The target is small ribosomal subunit protein bS16 from the Microgenomates group.

Target sequence: MVKIRLSRIGAKNKISYRIVASETRSKLNGKNLAVLGFYDPKTKPETIKIERALLDAWCKKGAQLTPAVKKLITQNEKAS

Starting nanobody, numbered sequentially along the chain: EVQLVESGGGLVQAGGSLRLSCVASGITVRDNVLAWYRQPPGNERDWVATIVREYTLYADSVKGRFTVSRDNAKNTLYLQMNSLEPEDTATYYCWDQNNQIWGQGTLVTVSS

Modelled complex:
């Protein structure tokens, strides 16, 4: 099963995120299949960049959005 | 040093076919996340196709007409383009996500 989720990057107090497609089958941390964007909550205004065509293509393959990613998509649509 | 070199572009009539190649060095095409992007004249670069592990993904505008593949022995990524249309005219770029490296591009012109 493929999930589209946030992957934390950066040091403590400088955290930002990649939006990634990853497999959930591994009992160890699954390796990311693709990077679809990034999210930096520290910038003003906050930075949300999503490759929407690629995200949509993964969803058509059955990938599931985590609640955190769903929130970012909704937030990004309102800001545009 | 990582290098990606595209070739195979040219002039083709609508309805025709082309196969683009992207020869890689400094990486193994088997192990990396690789993609094709294209930049139509005067426009931004658009995602076309991605290959990673057993997954292949396509933009809606090319699905069913384009096929991405790779040859691990030749360390080469391919894009087979069939049923070409004038709106497919663009410079096509190979992209390696792991190293964030672009090739220099190959121009495809589709005439009506």
């Amino acid at each position: 099963m493929v999930k589209i989720r946030l992957s934390r990057i950066g040091a403590k107090n400088k955290i930002s995120y990649r939006i990634v497609a990853s497999e959930t089958r591994s009992k160890l941390n699954g390796k990311n299949l693709a990077v679809l964007g990034f999210y930096d909550p520290k910038t003003k205004p906050e930075t949300i960049k999503i490759e929407r065509a690629l995200l949509d293509a993964w969803c058509k393959k059955g990938a599931q959005l985590t609640p955190a990613v769903k929130k970012l998509i909704t937030q990004n649509e309102k800001a545009s | 040093e990582v290098q990606l070199v595209e070739s195979g572009g040219g002039l083709v009539q609508a309805g025709g076919s082309l196969r683009l190649s992207c020869v890689a060095s400094g990486i193994t095409v088997r192990d990396n996340v690789l993609a094709w992007y294209r930049q139509p004249p005067g426009n931004e670069r658009d995602w076309v196709a991605t290959i990673v592990r057993e997954y292949t993904l396509y933009a809606d505008s090319v699905k069913g007409r384009f096929t991405v593949s790779r040859d691990n022995a030749k360390n080469t990524l391919y894009l087979q383009m069939n049923s070409l249309e004038p709106e497919d005219t663009a410079t096509y770029y190979c992209w390696d996500q792991n190293n964030q490296i672009w090739g220099q591009g190959t121009l495809v012109t589709v005439s009506s």

All structures and binding effects described here are computed predictions, and none has been measured.

## Candidate 1

V33I/Q97V is predicted to weaken binding greatly relative to the starting sequence. In the parent, CDR1 Val33 only grazes target Leu33, while CDR3 Gln97 lies against target Ala34 and Val35 and hydrogen-bonds to the Val35 backbone. Valine cannot form that side-chain bond, but the candidate has no reliable modelled position, and neither replacement can be singled out.

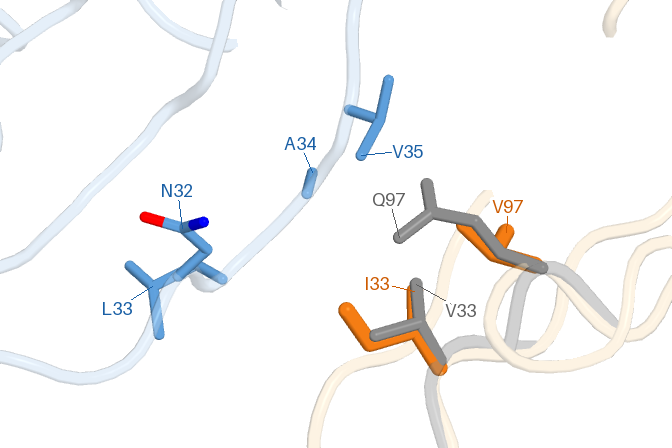
V33I/Q97V overlaid on the parent's pose near target Leu33, Ala34 and Val35, with old side chains gray, new ones orange and target residues blue. The close-ups each come from a single predicted structure, whose polar contacts are dashed; only those that persist from model to model count as bonds in the text.

## Candidate 2

With R30S/L57V, the nanobody is predicted to bind more tightly, and this becomes the parent sequence. Neither arginine nor serine at CDR1 position 30 makes lasting contact with the target. CDR2 Val57 meets the same helical target residues as leucine did: Ala57, Trp58 and Lys61. The shorter side chain may fit more comfortably, but the contacts neither explain the gain nor assign it to one replacement.

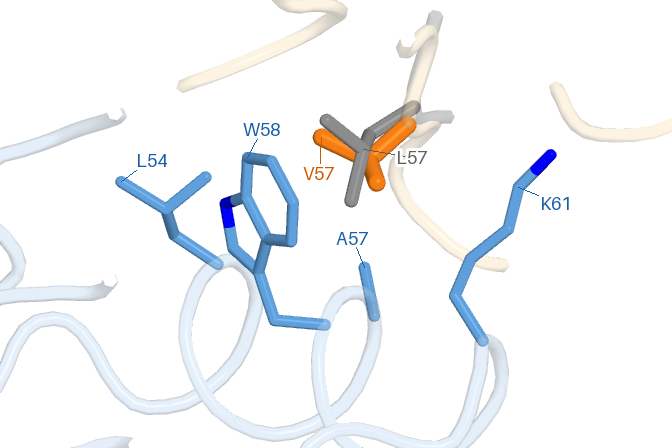
L57V beside target Ala57, Trp58 and Lys61.

## Candidate 3

R53Y is predicted to weaken binding sharply. The parent's CDR2 Arg53 forms a salt bridge with target Glu23 and rests against target Leu33. The tyrosine variant cannot be placed with confidence, but losing the positive charge opposite Glu23 is a plausible cause.

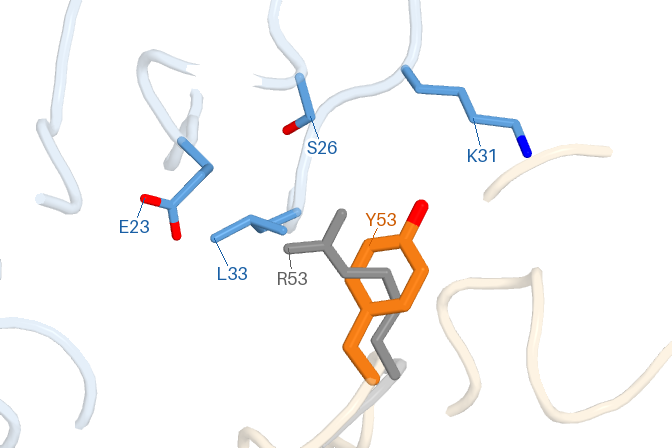
R53Y near target Glu23, Lys31 and Leu33.

## Candidate 4

The Q97N variant is predicted to bind much more weakly. Asparagine keeps the amide of the binder's Gln97 but is one methylene shorter. Although the resulting geometry is uncertain, the result suggests that glutamine's length is needed to reach the backbone of target Val35 while lying against Ala34.

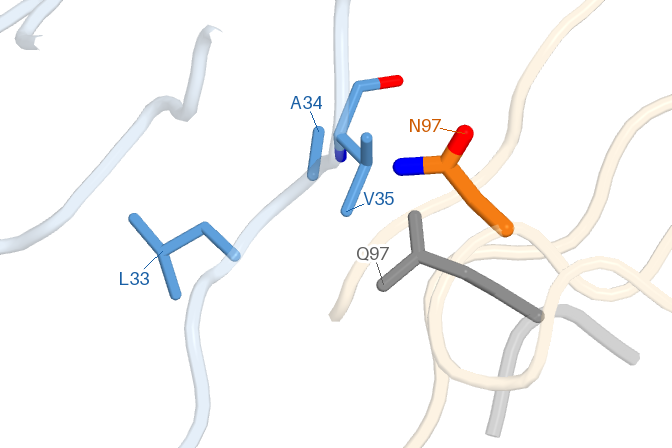
Q97N near target Leu33, Ala34 and Val35.

## Candidate 5

R53D/T56L is predicted to weaken binding severely, and no dependable complex emerges. Aspartate would replace the salt bridge to target Glu23 with a like charge, where the binder's Glu54 is already close by. CDR2 Thr56 hydrogen-bonds to target Lys61 through its backbone, which leucine could in principle preserve. Charge reversal is the likelier cause, though the two effects are not separated.

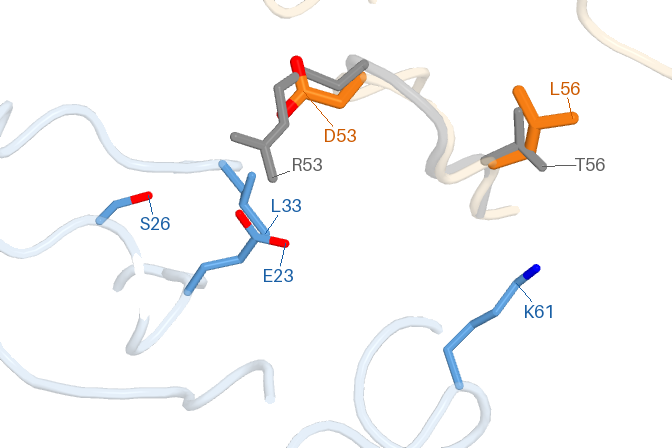
R53D/T56L overlaid on the parent's pose near target Glu23, Leu33 and Lys61.

## Candidate 6

The nanobody carrying V57E/Y58V is predicted to bind far more weakly. Its Val57 previously sat against target Ala57, Trp58 and Lys61, while the adjacent CDR2 Tyr58 only brushed target Ala57. The new arrangement is unresolved. A carboxylate may suit this largely nonpolar patch poorly despite the nearby lysine, and removing the tyrosine ring may also contribute.

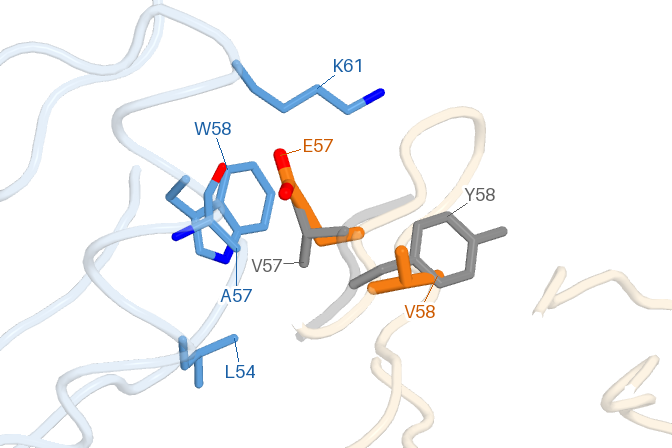
V57E/Y58V overlaid on the parent's pose near target Ala57, Trp58 and Lys61.

## Candidate 7

Y55D/V57G is predicted to weaken binding greatly. The parent's CDR2 Tyr55 contacts target Val2, Glu23, Leu33 and Trp58, and hydrogen-bonds to Glu23. Aspartate would exchange that broad ring for a negative charge near the glutamate, while glycine would remove the side chain from binder position 57. Either could be costly, and the model gives no trustworthy placement.

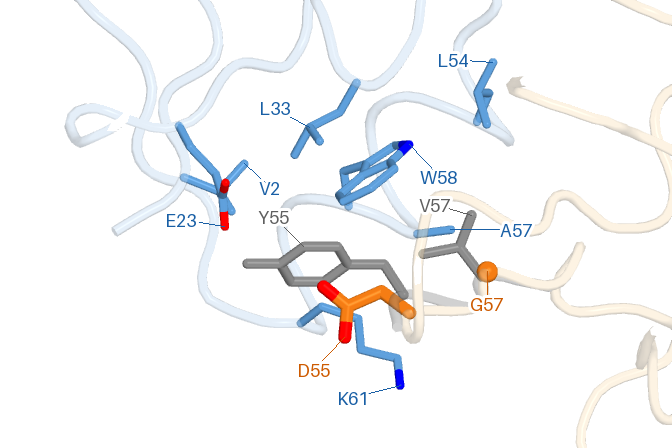
Y55D/V57G overlaid on the parent's pose near target Val2, Glu23, Leu33, Trp58 and Lys61.

## Candidate 8

With V52W/V57Y, the binder is predicted to bind much more weakly. CDR2 Val52 nestles against target Leu33 and Trp58, and the binder's Val57 also touches that tryptophan. Two large aromatic groups may overcrowd this region, although without a credible bound structure no particular clash can be identified.

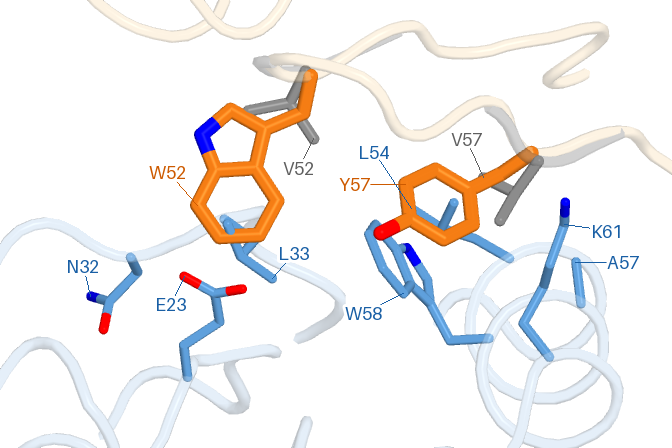
V52W/V57Y overlaid on the parent's pose near target Leu33, Ala57, Trp58 and Lys61.

## Candidate 9

Y55K alone is predicted to weaken binding markedly, leaving the binder's position uncertain. Lysine could in principle pair with target Glu23, but it lacks the flat ring that Tyr55 presents to target Val2, Leu33 and Trp58. A complementary charge apparently cannot substitute for the tyrosine's nonpolar surface and hydrogen bond.

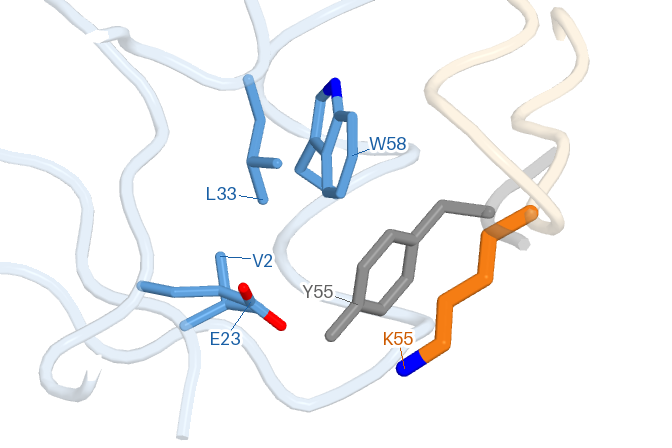
Y55K overlaid on the parent's pose near target Val2, Glu23, Leu33 and Trp58.

## Candidate 10

The V52L/Y55M candidate is predicted to bind far more weakly and has no well-defined docking geometry. Both binder positions face target Leu33 and Trp58, and both new residues are hydrophobic. However, leucine is bulkier than valine, and methionine lacks tyrosine's ring and hydroxyl. Hydrophobicity alone seems insufficient, though either replacement could be responsible.

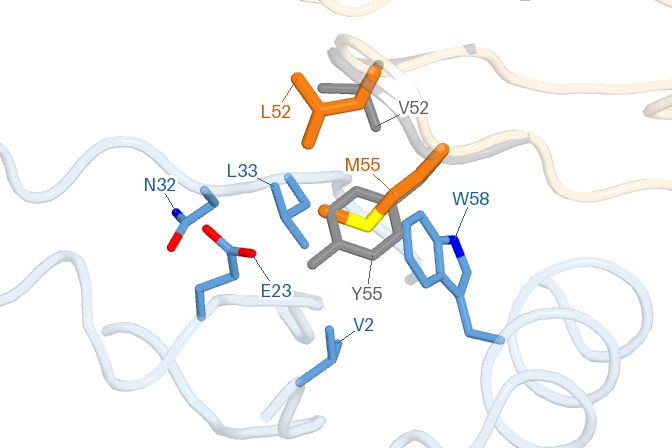
V52L/Y55M overlaid on the parent's pose near target Val2, Glu23, Leu33 and Trp58.

## Candidate 11

V33T is predicted to strengthen binding and is carried into the parent sequence. The binder's Val33 made only glancing contact with target Asn32 and Leu33, whereas Thr33 hydrogen-bonds to the Leu33 backbone. Threonine has nearly the shape of valine, with a hydroxyl in place of one methyl. The gain therefore probably comes from engaging the target strand's backbone without adding bulk.

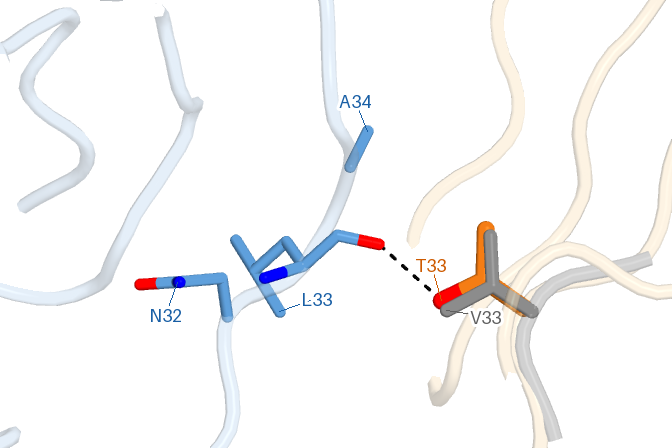
V33T beside target Asn32, Leu33 and Ala34.

## Candidate 12

V57F is predicted to weaken binding substantially. The contacts of the binder's Val57 with target Ala57, Trp58 and Lys61 give way to a complex that cannot be modelled reliably. Since phenylalanine is also nonpolar and is the only change, its ring is probably too large for the space beside the target helix.

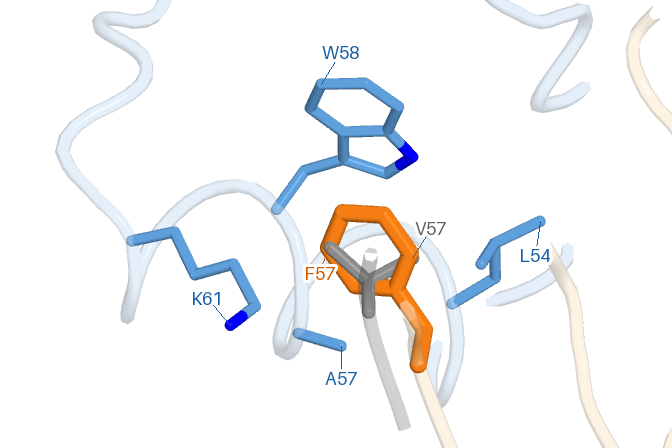
V57F near target Ala57, Trp58 and Lys61.

## Candidate 13

The T33V/V57L variant, which restores two starting residues, is predicted to bind much more weakly. The binder's Val33 touches target Leu33 but loses the backbone hydrogen bond, and its Leu57 retains contact with target Ala57, Trp58 and Lys61. The missing bond likely explains part of the loss, consistent with candidate 11. The share due to leucine is not isolated.

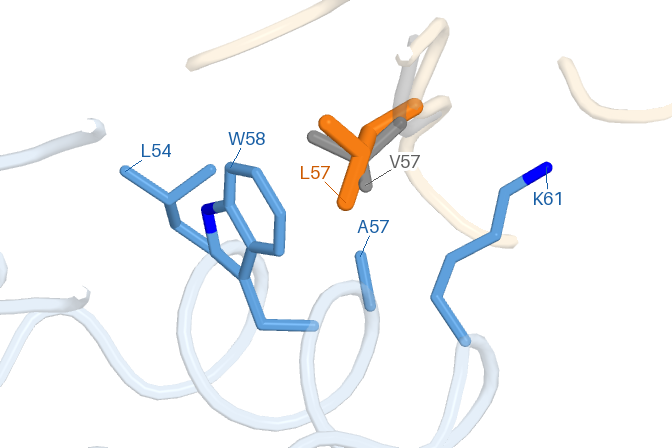
V57L beside target Ala57, Trp58 and Lys61.

## Candidate 14

Y55F/Q97T is predicted to weaken binding greatly, with no convincing bound arrangement. Phenylalanine keeps the ring at binder position 55 but lacks the hydroxyl that bonds to target Glu23. Threonine at binder position 97 is probably too short to reach the backbone of target Val35. Two hydrogen bonds are thus at risk, and the importance of the tyrosine hydroxyl alone remains open.

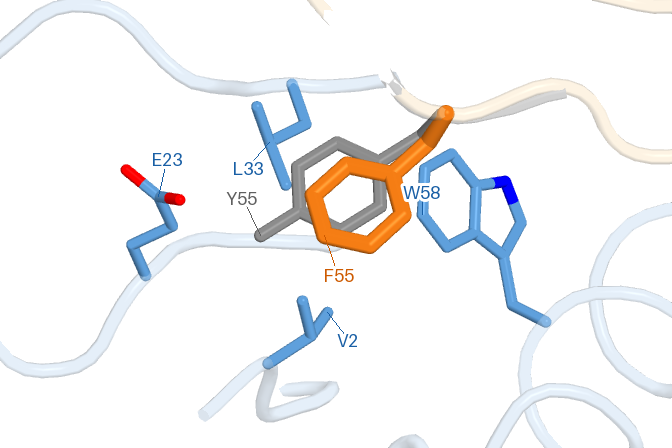
Y55F overlaid on the parent's pose near target Val2, Glu23, Leu33 and Trp58.

## Candidate 15

With R53H/V57I, the nanobody is predicted to bind far more weakly. Its His53 loses the salt bridge to target Glu23 and only skims target Leu33, while its Ile57 keeps valine's contacts with target Ala57, Trp58 and Lys61. Histidine is shorter than arginine and mostly neutral, so the lost ion pair is the more evident explanation, although isoleucine's extra bulk may contribute.

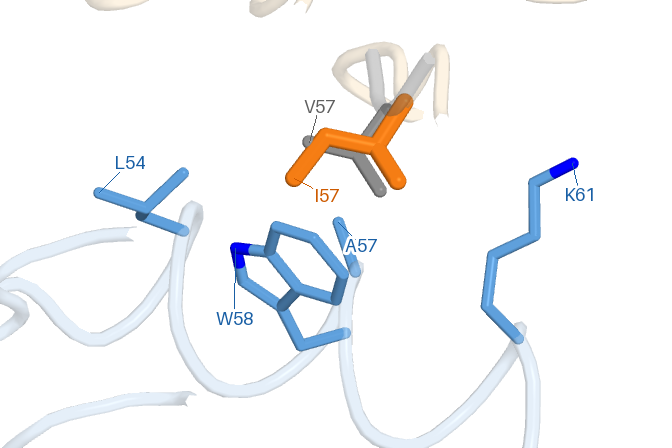
V57I beside target Ala57, Trp58 and Lys61.

## Candidate 16

R53K is predicted to leave binding essentially unchanged, and the parent sequence keeps arginine. The binder's Lys53 preserves the salt bridge with target Glu23 and also lies against that residue. Together with the tyrosine, aspartate and histidine variants, this suggests that the position needs a long, positively charged side chain, which either basic residue supplies.

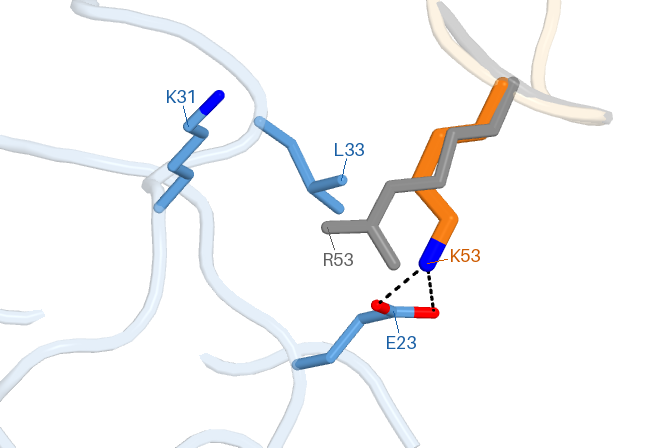
R53K near target Glu23, Lys31 and Leu33.

## Candidate 17

T50L/Q100L is predicted to strengthen binding, and both replacements are retained. CDR2 Thr50 made only marginal contact with target Leu54, whereas Leu50 fits against both Ala34 and Leu54 of the target. Framework Tyr37 also regains close contact with target Glu51. Neither glutamine nor leucine at CDR3 position 100 engages the target consistently. Better filling of a nonpolar gap by Leu50 is a plausible explanation, but it is not tested alone.

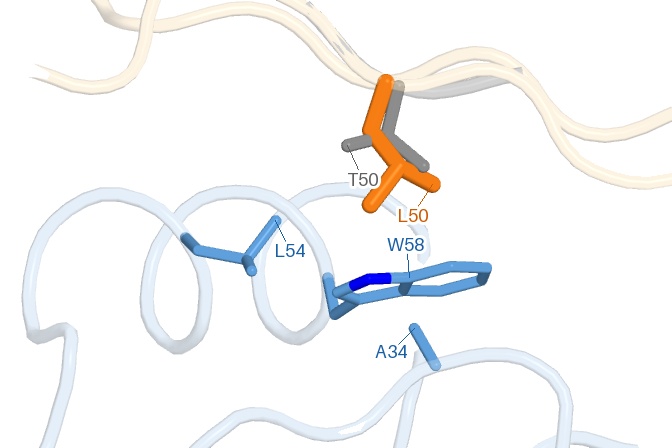
T50L beside target Ala34, Leu54 and Trp58.

## Final design and target preferences

The best design overall is candidate 17, which carries R30S/V33T/T50L/L57V/Q100L. It has a confidently modelled interface and is predicted to bind much more tightly than the starting nanobody.

Final sequence: EVQLVESGGGLVQAGGSLRLSCVASGITVSDNTLAWYRQPPGNERDWVALIVREYTVYADSVKGRFTVSRDNAKNTLYLQMNSLEPEDTATYYCWDQNNLIWGQGTLVTVSS

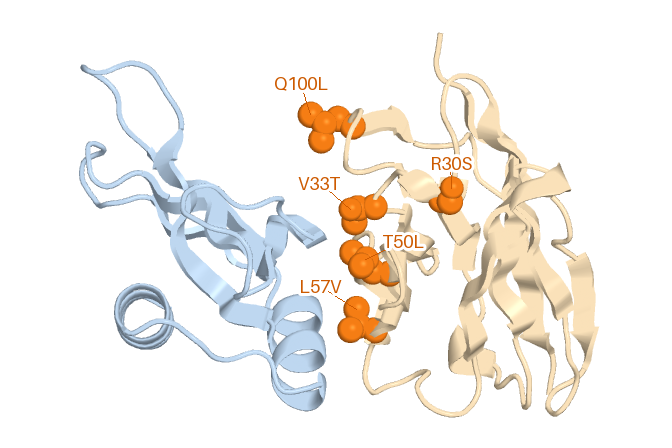
The final complex, with the target pale blue, the binder pale orange and side chains that differ from the start as orange spheres.

The predictions favor closely fitted hydrophobic side chains against the target's strand and helix residues. The binder's Leu50 covers target Ala34 and Leu54, its Val52 meets target Leu33 and Trp58, and its compact Val57 sits against target Ala57, Trp58 and Lys61. Binder Tyr55 spans target Val2, Leu33 and Trp58 while hydrogen-bonding to Glu23.

The favored polar groups are a long cation, arginine or lysine, at binder position 53 opposite target Glu23, threonine at binder position 33 for the Leu33 backbone, and glutamine at binder position 97 for the Val35 backbone. Other binder contacts persist without individual testing: Tyr37 with target Glu51, Trp47 with target Ala53, Leu54 and Ala57, Asp60 with target Lys60, and the Thr56 backbone with target Lys61.

In the binder, the predictions argue against removing the positive charge at 53, shortening Gln97, replacing Tyr55 or placing an aromatic ring at 57. Extra bulk at 52 and acidic residues at 53, 55 or 57 also appear unfavorable, although that evidence comes only from paired replacements.